# Fitting a minibinder to a ubiquitin-like protease domain

The binder covers a largely nonpolar stretch of its target: an exposed strand edge, flanked by helices and loops. The target is a ubiquitin-like protease family profile domain-containing protein from leotiomyceta, possibly just one domain of it.

Target sequence: MPSNKARLYVALYVRGGAAKMPGEEDTYHWALLVGPKSDKADDEEKPATMAPMQMILIRILIGKIEHTDRLAQILQQIPIRQEQQGWNCVLWIKEALSVLQAATNVMGTSVLDWEAVRSAAMSYCQRKRDEHRFDGTTNVDTSRIPTFDLIQGKETIK

Starting minibinder, 92 residues: MEVRLKGWRLFMSPIDFAAILASEAKKKGDKAEEFLKQLAREKDAEFIKEDDGSFRLIFPDGAEFVYRPGKSHEVVPIDPNGKKITLTFTVN

Folding the sequences together gives this model.
Amino acid sequence: MPSNKARLYVALYVRGGAAKMPGEEDTYHWALLVGPKSDKADDEEKPATMAPMQMILIRILIGKIEHTDRLAQILQQIPIRQEQQGWNCVLWIKEALSVLQAATNVMGTSVLDWEAVRSAAMSYCQRKRDEHRFDGTTNVDTSRIPTFDLIQGKETIK
Amino acid sequence: MEVRLKGWRLFMSPIDFAAILASEAKKKGDKAEEFLKQLAREKDAEFIKEDDGSFRLIFPDGAEFVYRPGKSHEVVPIDPNGKKITLTFTVN
Repeated sequence: MPSNKARLYVALYVRGGAAKMPGEEDTYHWALLVGPKSDKADDEEKPATMAPMQMILIRILIGKIEHTDRLAQILQQIPIRQEQQGWNCVLWIKEALSVLQAATNVMGTSVLDWEAVRSAAMSYCQRKRDEHRFDGTTNVDTSRIPTFDLIQGKETIK
Repeated sequence: MEVRLKGWRLFMSPIDFAAILASEAKKKGDKAEEFLKQLAREKDAEFIKEDDGSFRLIFPDGAEFVYRPGKSHEVVPIDPNGKKITLTFTVN
């Protein structure tokens, strides 16, 4: 069985409501995505469960995954801290990056420092907004999601 | 929370995922019921239309999503210890 190194991304989604964090990171919904090495888009008719993939504004490639099932197990153990003052989904992602960074043999080449990831995600998303990538005049290219490779420091999908 | 999407695996807070679904359902307007029924079929979830006009999806693992037009929505995730906790939220 050949080994495939899946890739880990941070994805940002449109979010309603006003941002409350000082850095305004909660302008967006944040997610981690695990996907294949190559970005092959299926053009099949989209089912309702694909709506979350279609709502992604941008993704940031942050690393190669050595053990994908262990990564999933680790992420499943991160608690929902709804009772804590100030906790939100962005802080869930921050905690996820921290526990993945501490985990032995889960991530390969990667950037998991929160400030580096946060800065890249916020800056890249703002750049694409400034380029009008997401307004109605460009009609949605649902097969391509703007992607910045944080390991190489360059955009790989416009 | 992990969601599998045609070769991709998505991990995010259950409230954020529910908010994304509720926003999509809101955009559907009168077709929100059709969207949520289709989502339930794709996920093998039970679909229930409540007397007050809300829609409840009950997933095979016991998690729930309740879309309540014009009101606060609900998500009931399964936490790592198996406890069910009802979380409420709104979308604009």

All structures and binding outcomes here are computed predictions, not measurements. Each step mutates the parent, meaning the best design so far, and is compared with it. Mutations are always in the binder.

## Helix 2 and the flanking strands

Q: Is binding to the target preserved in the Q38E variant?

A: Yes, predicted binding is essentially preserved. In the binder's helix 2, glutamine and the similarly shaped glutamate both rest against target Ala48, so the added charge seems to matter little. The parent stays.

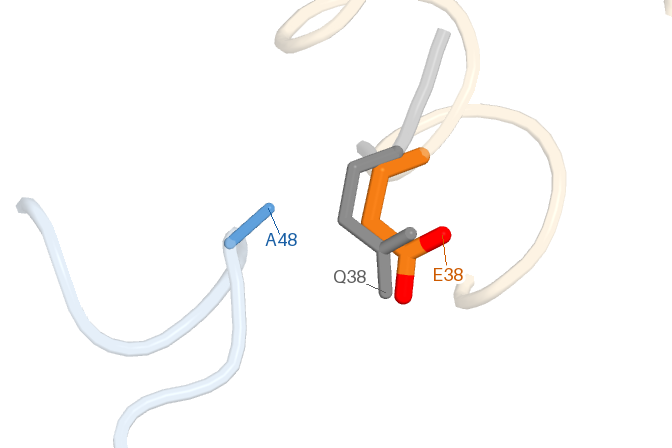
Q38E beside target Ala48, with the old side chain gray, the new one orange and the target blue. Throughout, dashed lines are the polar contacts of just the one model drawn; the text follows the consensus of the predictions, so the two can differ.

Q: Would E42D be a step backward for this binder?

A: No, the prediction is more like standing still. Glu42, also in helix 2, touches target Pro47, Ala48 and Thr49 and hydrogen-bonds to the last two. The shorter aspartate reaches only Thr49, suggesting that the other contacts are dispensable. The parent is unchanged.

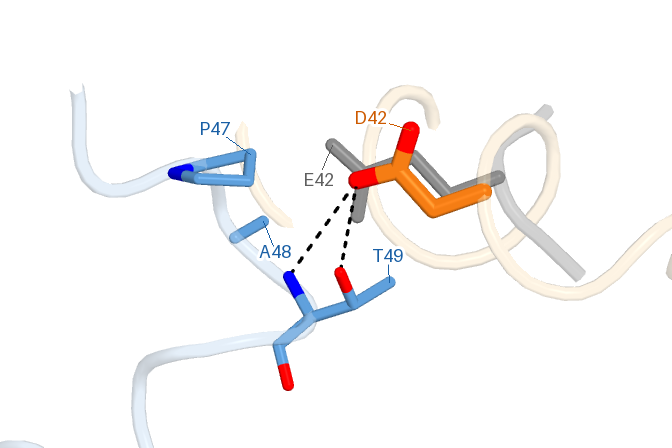
E42D with target Pro47, Ala48 and Thr49.

Q: Is binding lost with L5F and P77F?

A: No, a large gain is predicted, and this variant becomes the parent. In strand 1, Leu5 touches target Thr49 and Met53, while Phe5 adds Met50 and Pro52. In strand 6, Phe77 reaches target Ile80, where proline had no steady contact. Both rings plausibly cover more nonpolar surface, but neither can be credited alone.

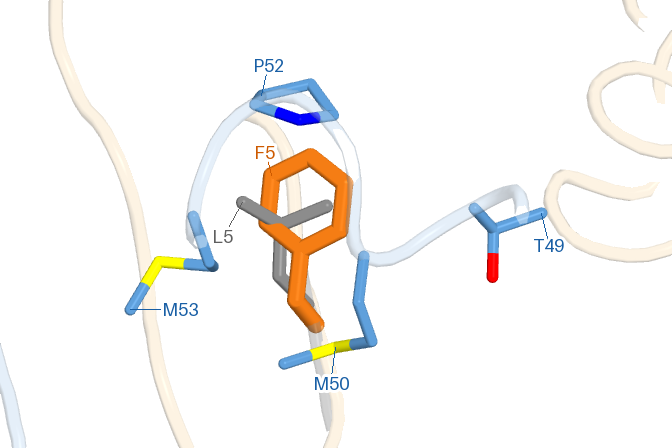
L5F with target Thr49, Met50, Pro52 and Met53.

Q: What happens to binding if we go with F5M and F77P?

A: Predicted binding gets much weaker. Met5 keeps target Met50 and Met53 but loses Thr49 and Pro52, and the restored Pro77 gives up target Ile80. Either loss could be responsible, and the parent keeps both phenylalanines.

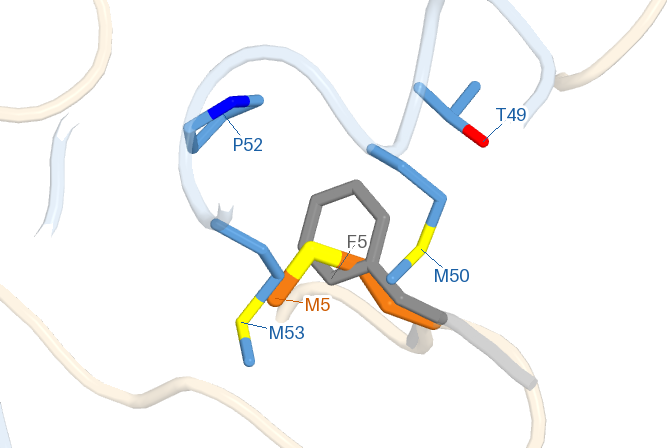
F5M with target Thr49, Met50, Pro52 and Met53.

## Strand 2 and the adjoining loop

Q: For binding to the target, is the S13L variant an upgrade or a downgrade?

A: A predicted upgrade, and it is carried forward. Ser13, in the loop after strand 2, touches only target Cys89. Leucine also reaches target Trp87 and Trp92, whose rings probably suit a larger nonpolar neighbour better than a small hydroxyl group.

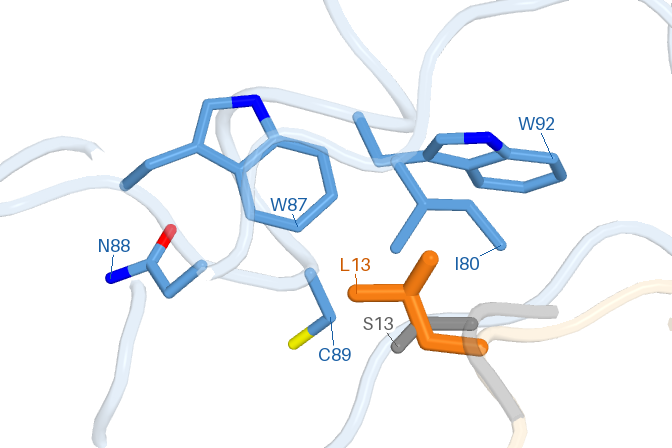
S13L among target residues including Trp87, Cys89 and Trp92.

Q: Is binding preserved in the F11I variant?

A: No, it is predicted to fall, so Phe11 stays. This strand 2 residue forms a backbone hydrogen bond with target Leu32 and nestles against Leu32, Val34, Ala72 and Leu75. Isoleucine keeps the hydrogen bond but packs only against Leu75. Its shorter, beta-branched shape may fit this patch less well.

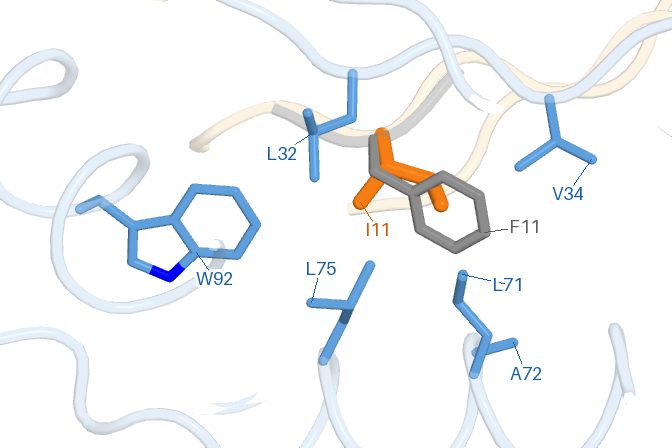
F11I facing target Leu32, Val34, Ala72 and Leu75.

Q: Would F11A set this binder back?

A: Yes, modelled binding worsens sharply, and the parent stands. Alanine retains the backbone bond to target Leu32 but none of the ring's packing, and binder Arg9 loses its salt bridge to target Asp69. Backbone pairing apparently cannot make up for so small a side chain.

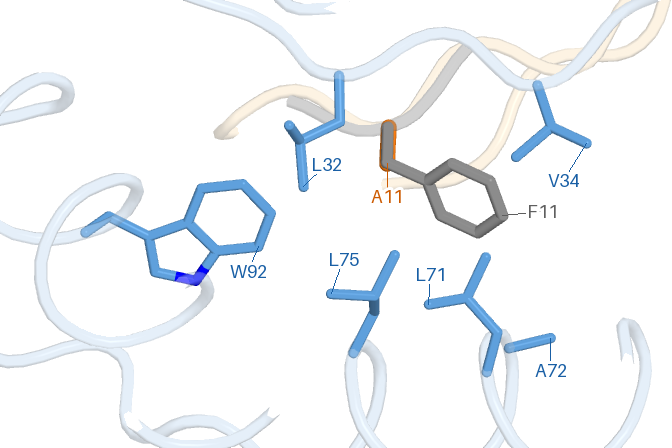
F11A facing target Leu32, Val34, Ala72 and Leu75.

Q: Is binding lost with F11L and E42Y?

A: No, it is predicted to hold about level, and the parent stays. Leu11 keeps only the backbone bond and packing with target Leu32. Tyr42 loses a hydrogen bond to target Thr49 but still touches it and adds Met50. Leucine may be tolerated, or tyrosine may offset a loss; the contacts do not settle which.

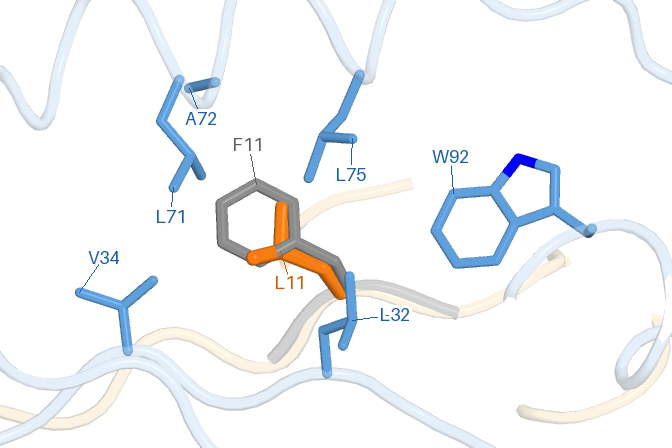
F11L facing target Leu32, Val34, Ala72 and Leu75.

## Loops and helices around the strand

Q: What happens to binding with N92L?

A: Nothing much in the prediction, so the mutation is not kept. The binder's terminal Asn92 grazes target Gly16 and Gly17, while leucine settles against Gly16. A glycine-rich loop probably offers it little surface to bury.

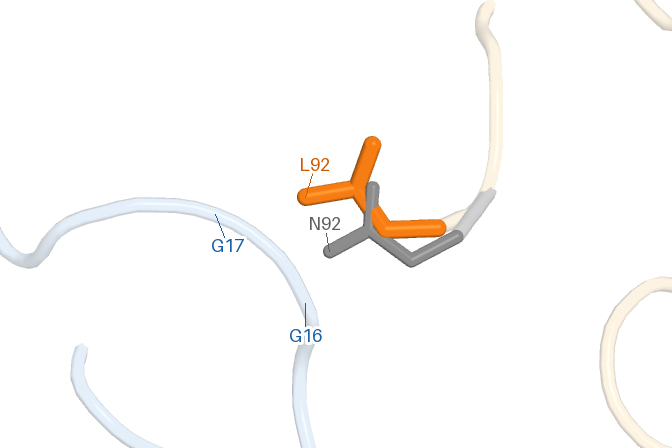
N92L near target Gly16 and Gly17.

Q: Is the P14V variant an upgrade or a downgrade?

A: A large predicted downgrade, so Pro14 stays. This proline only brushes target Ile80, yet the valine variant cannot be placed reliably on the target. The contacts do not explain this. Proline's rigid ring may help shape the start of helix 1.

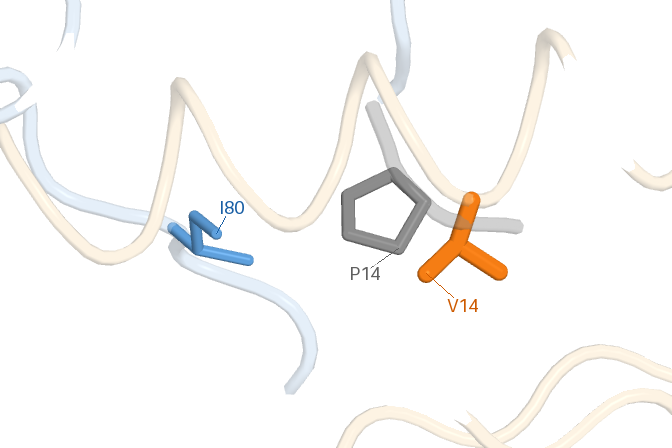
P14V near target Ile80, with the variant laid onto the parent's pose.

Q: Does the E42Q variant preserve binding?

A: Yes, computed binding is about the same, and the parent is retained. Glu42 hydrogen-bonds to target Thr49 and lies against it, whereas glutamine hardly reaches it. That bond appears to contribute little.

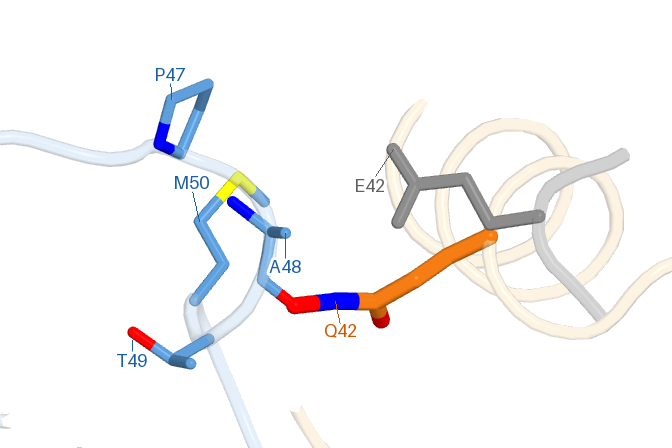
E42Q with target Pro47, Ala48, Thr49 and Met50.

Q: Would G7W with K43V be a step backward?

A: No, it is a predicted step forward, giving a new parent. Gly7, in the loop before strand 2, only skims target Val34, Gly35 and Pro36. Tryptophan leans on target Pro36 and hydrogen-bonds to target Asp43, roles that suit its broad ring and NH group. In helix 2, Val43 lightly touches target Pro52, where lysine had no steady contact. Trp7 has the richer contacts, but neither mutation is tested alone.

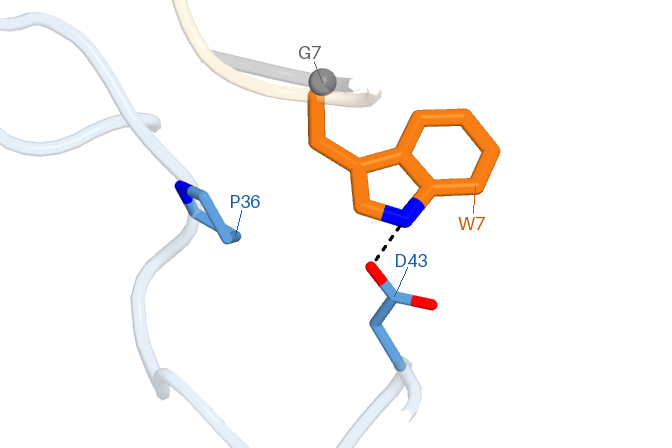
G7W with target Pro36 and Asp43.

## Side chains along the paired strand

Q: Is binding lost with F11M and P80I?

A: Yes, predicted binding declines, and neither mutation is kept. Met11 retains the backbone bond and its contacts with target Val34 and Leu75, trading Ala72 for Leu32 and Leu71. The binder's loop residue Pro80 touches target Gln77 and Ile80, while its replacement meets only target Pro79. The cost could come from methionine's flexibility, the altered loop or both.

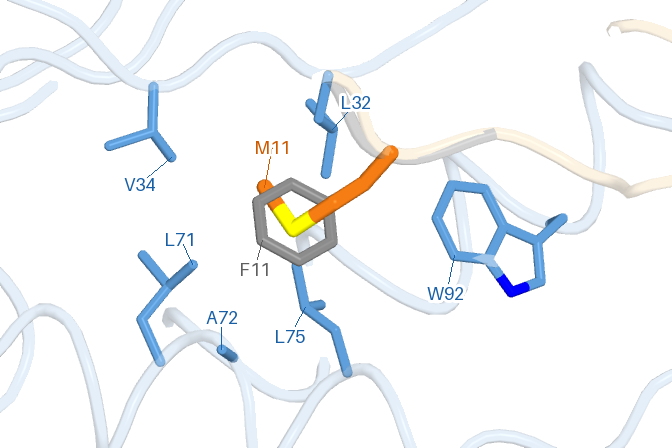
F11M facing target Leu32, Val34, Leu71, Ala72 and Leu75.

Q: What happens to binding if we go with M12D and L39G?

A: It is predicted to get far weaker, so the parent stands. Met12 in strand 2 lies against target Tyr13 and Ala31, and Leu39 in helix 2 against target Pro52. The variant has no dependable modelled pose. Burying a charge could be costly, and glycine both removes packing and tends to loosen helices, but their effects cannot be separated here.

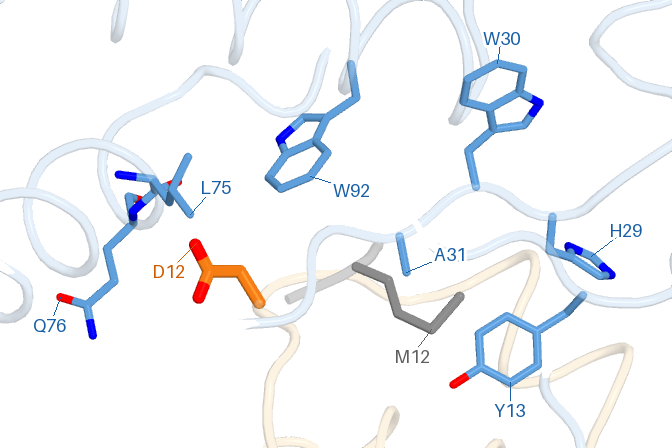
M12D near target Tyr13 and Ala31, with the variant laid onto the parent's pose.

Q: For binding, is R9Q an upgrade or a downgrade?

A: A large downgrade in the prediction, so Arg9 stays. Glutamine keeps strand 2's backbone hydrogen bond to target Val34 but loses the salt bridge to target Asp69, and the binder shifts. The charge pair probably helps hold it in position.

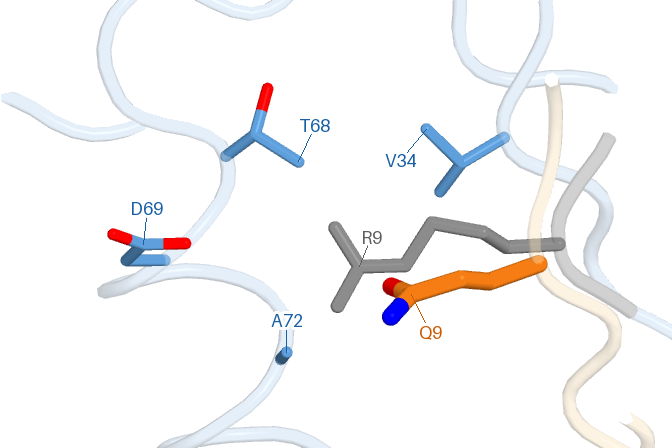
R9Q with target Val34, Thr68, Asp69 and Ala72.

## The whole interface

The best design carries L5F, G7W, S13L, K43V and P77F, and its predicted binding is far better than that of the start.

Final sequence: MEVRFKWWRLFMLPIDFAAILASEAKKKGDKAEEFLKQLAREVDAEFIKEDDGSFRLIFPDGAEFVYRPGKSHEVVFIDPNGKKITLTFTVN

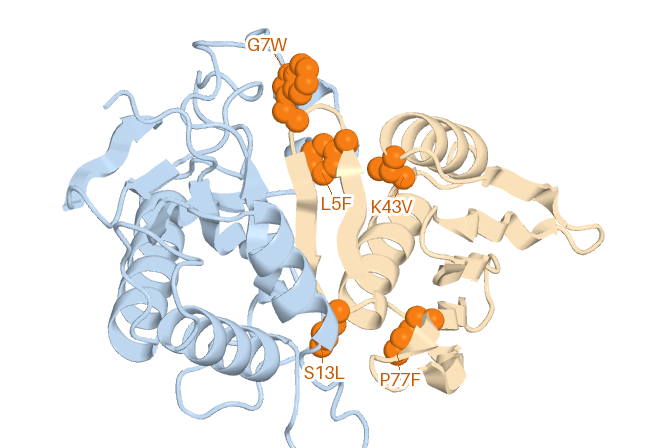
The final complex, with the target pale blue, the binder pale orange and side chains that differ from the start as orange spheres.

The predictions favor a binder strand that pairs with target Leu32 and Val34. Along it, they favor arginine at position 9 for target Asp69 and a large nonpolar residue, preferably phenylalanine, at 11. Just beyond, they prefer leucine at 13 against the target's tryptophans and proline at 14.

On the evidence of paired mutations only, they also favor aromatic rings at binder positions 5, 7 and 77, along with keeping nonpolar Met12 and Leu39. Positions 38, 42 and 92 appear tolerant of the substitutions tried. The changes they argue against are shrinking position 11 to alanine or isoleucine, neutralizing Arg9, swapping Pro14 for valine, and combining a charge at 12 with glycine at 39.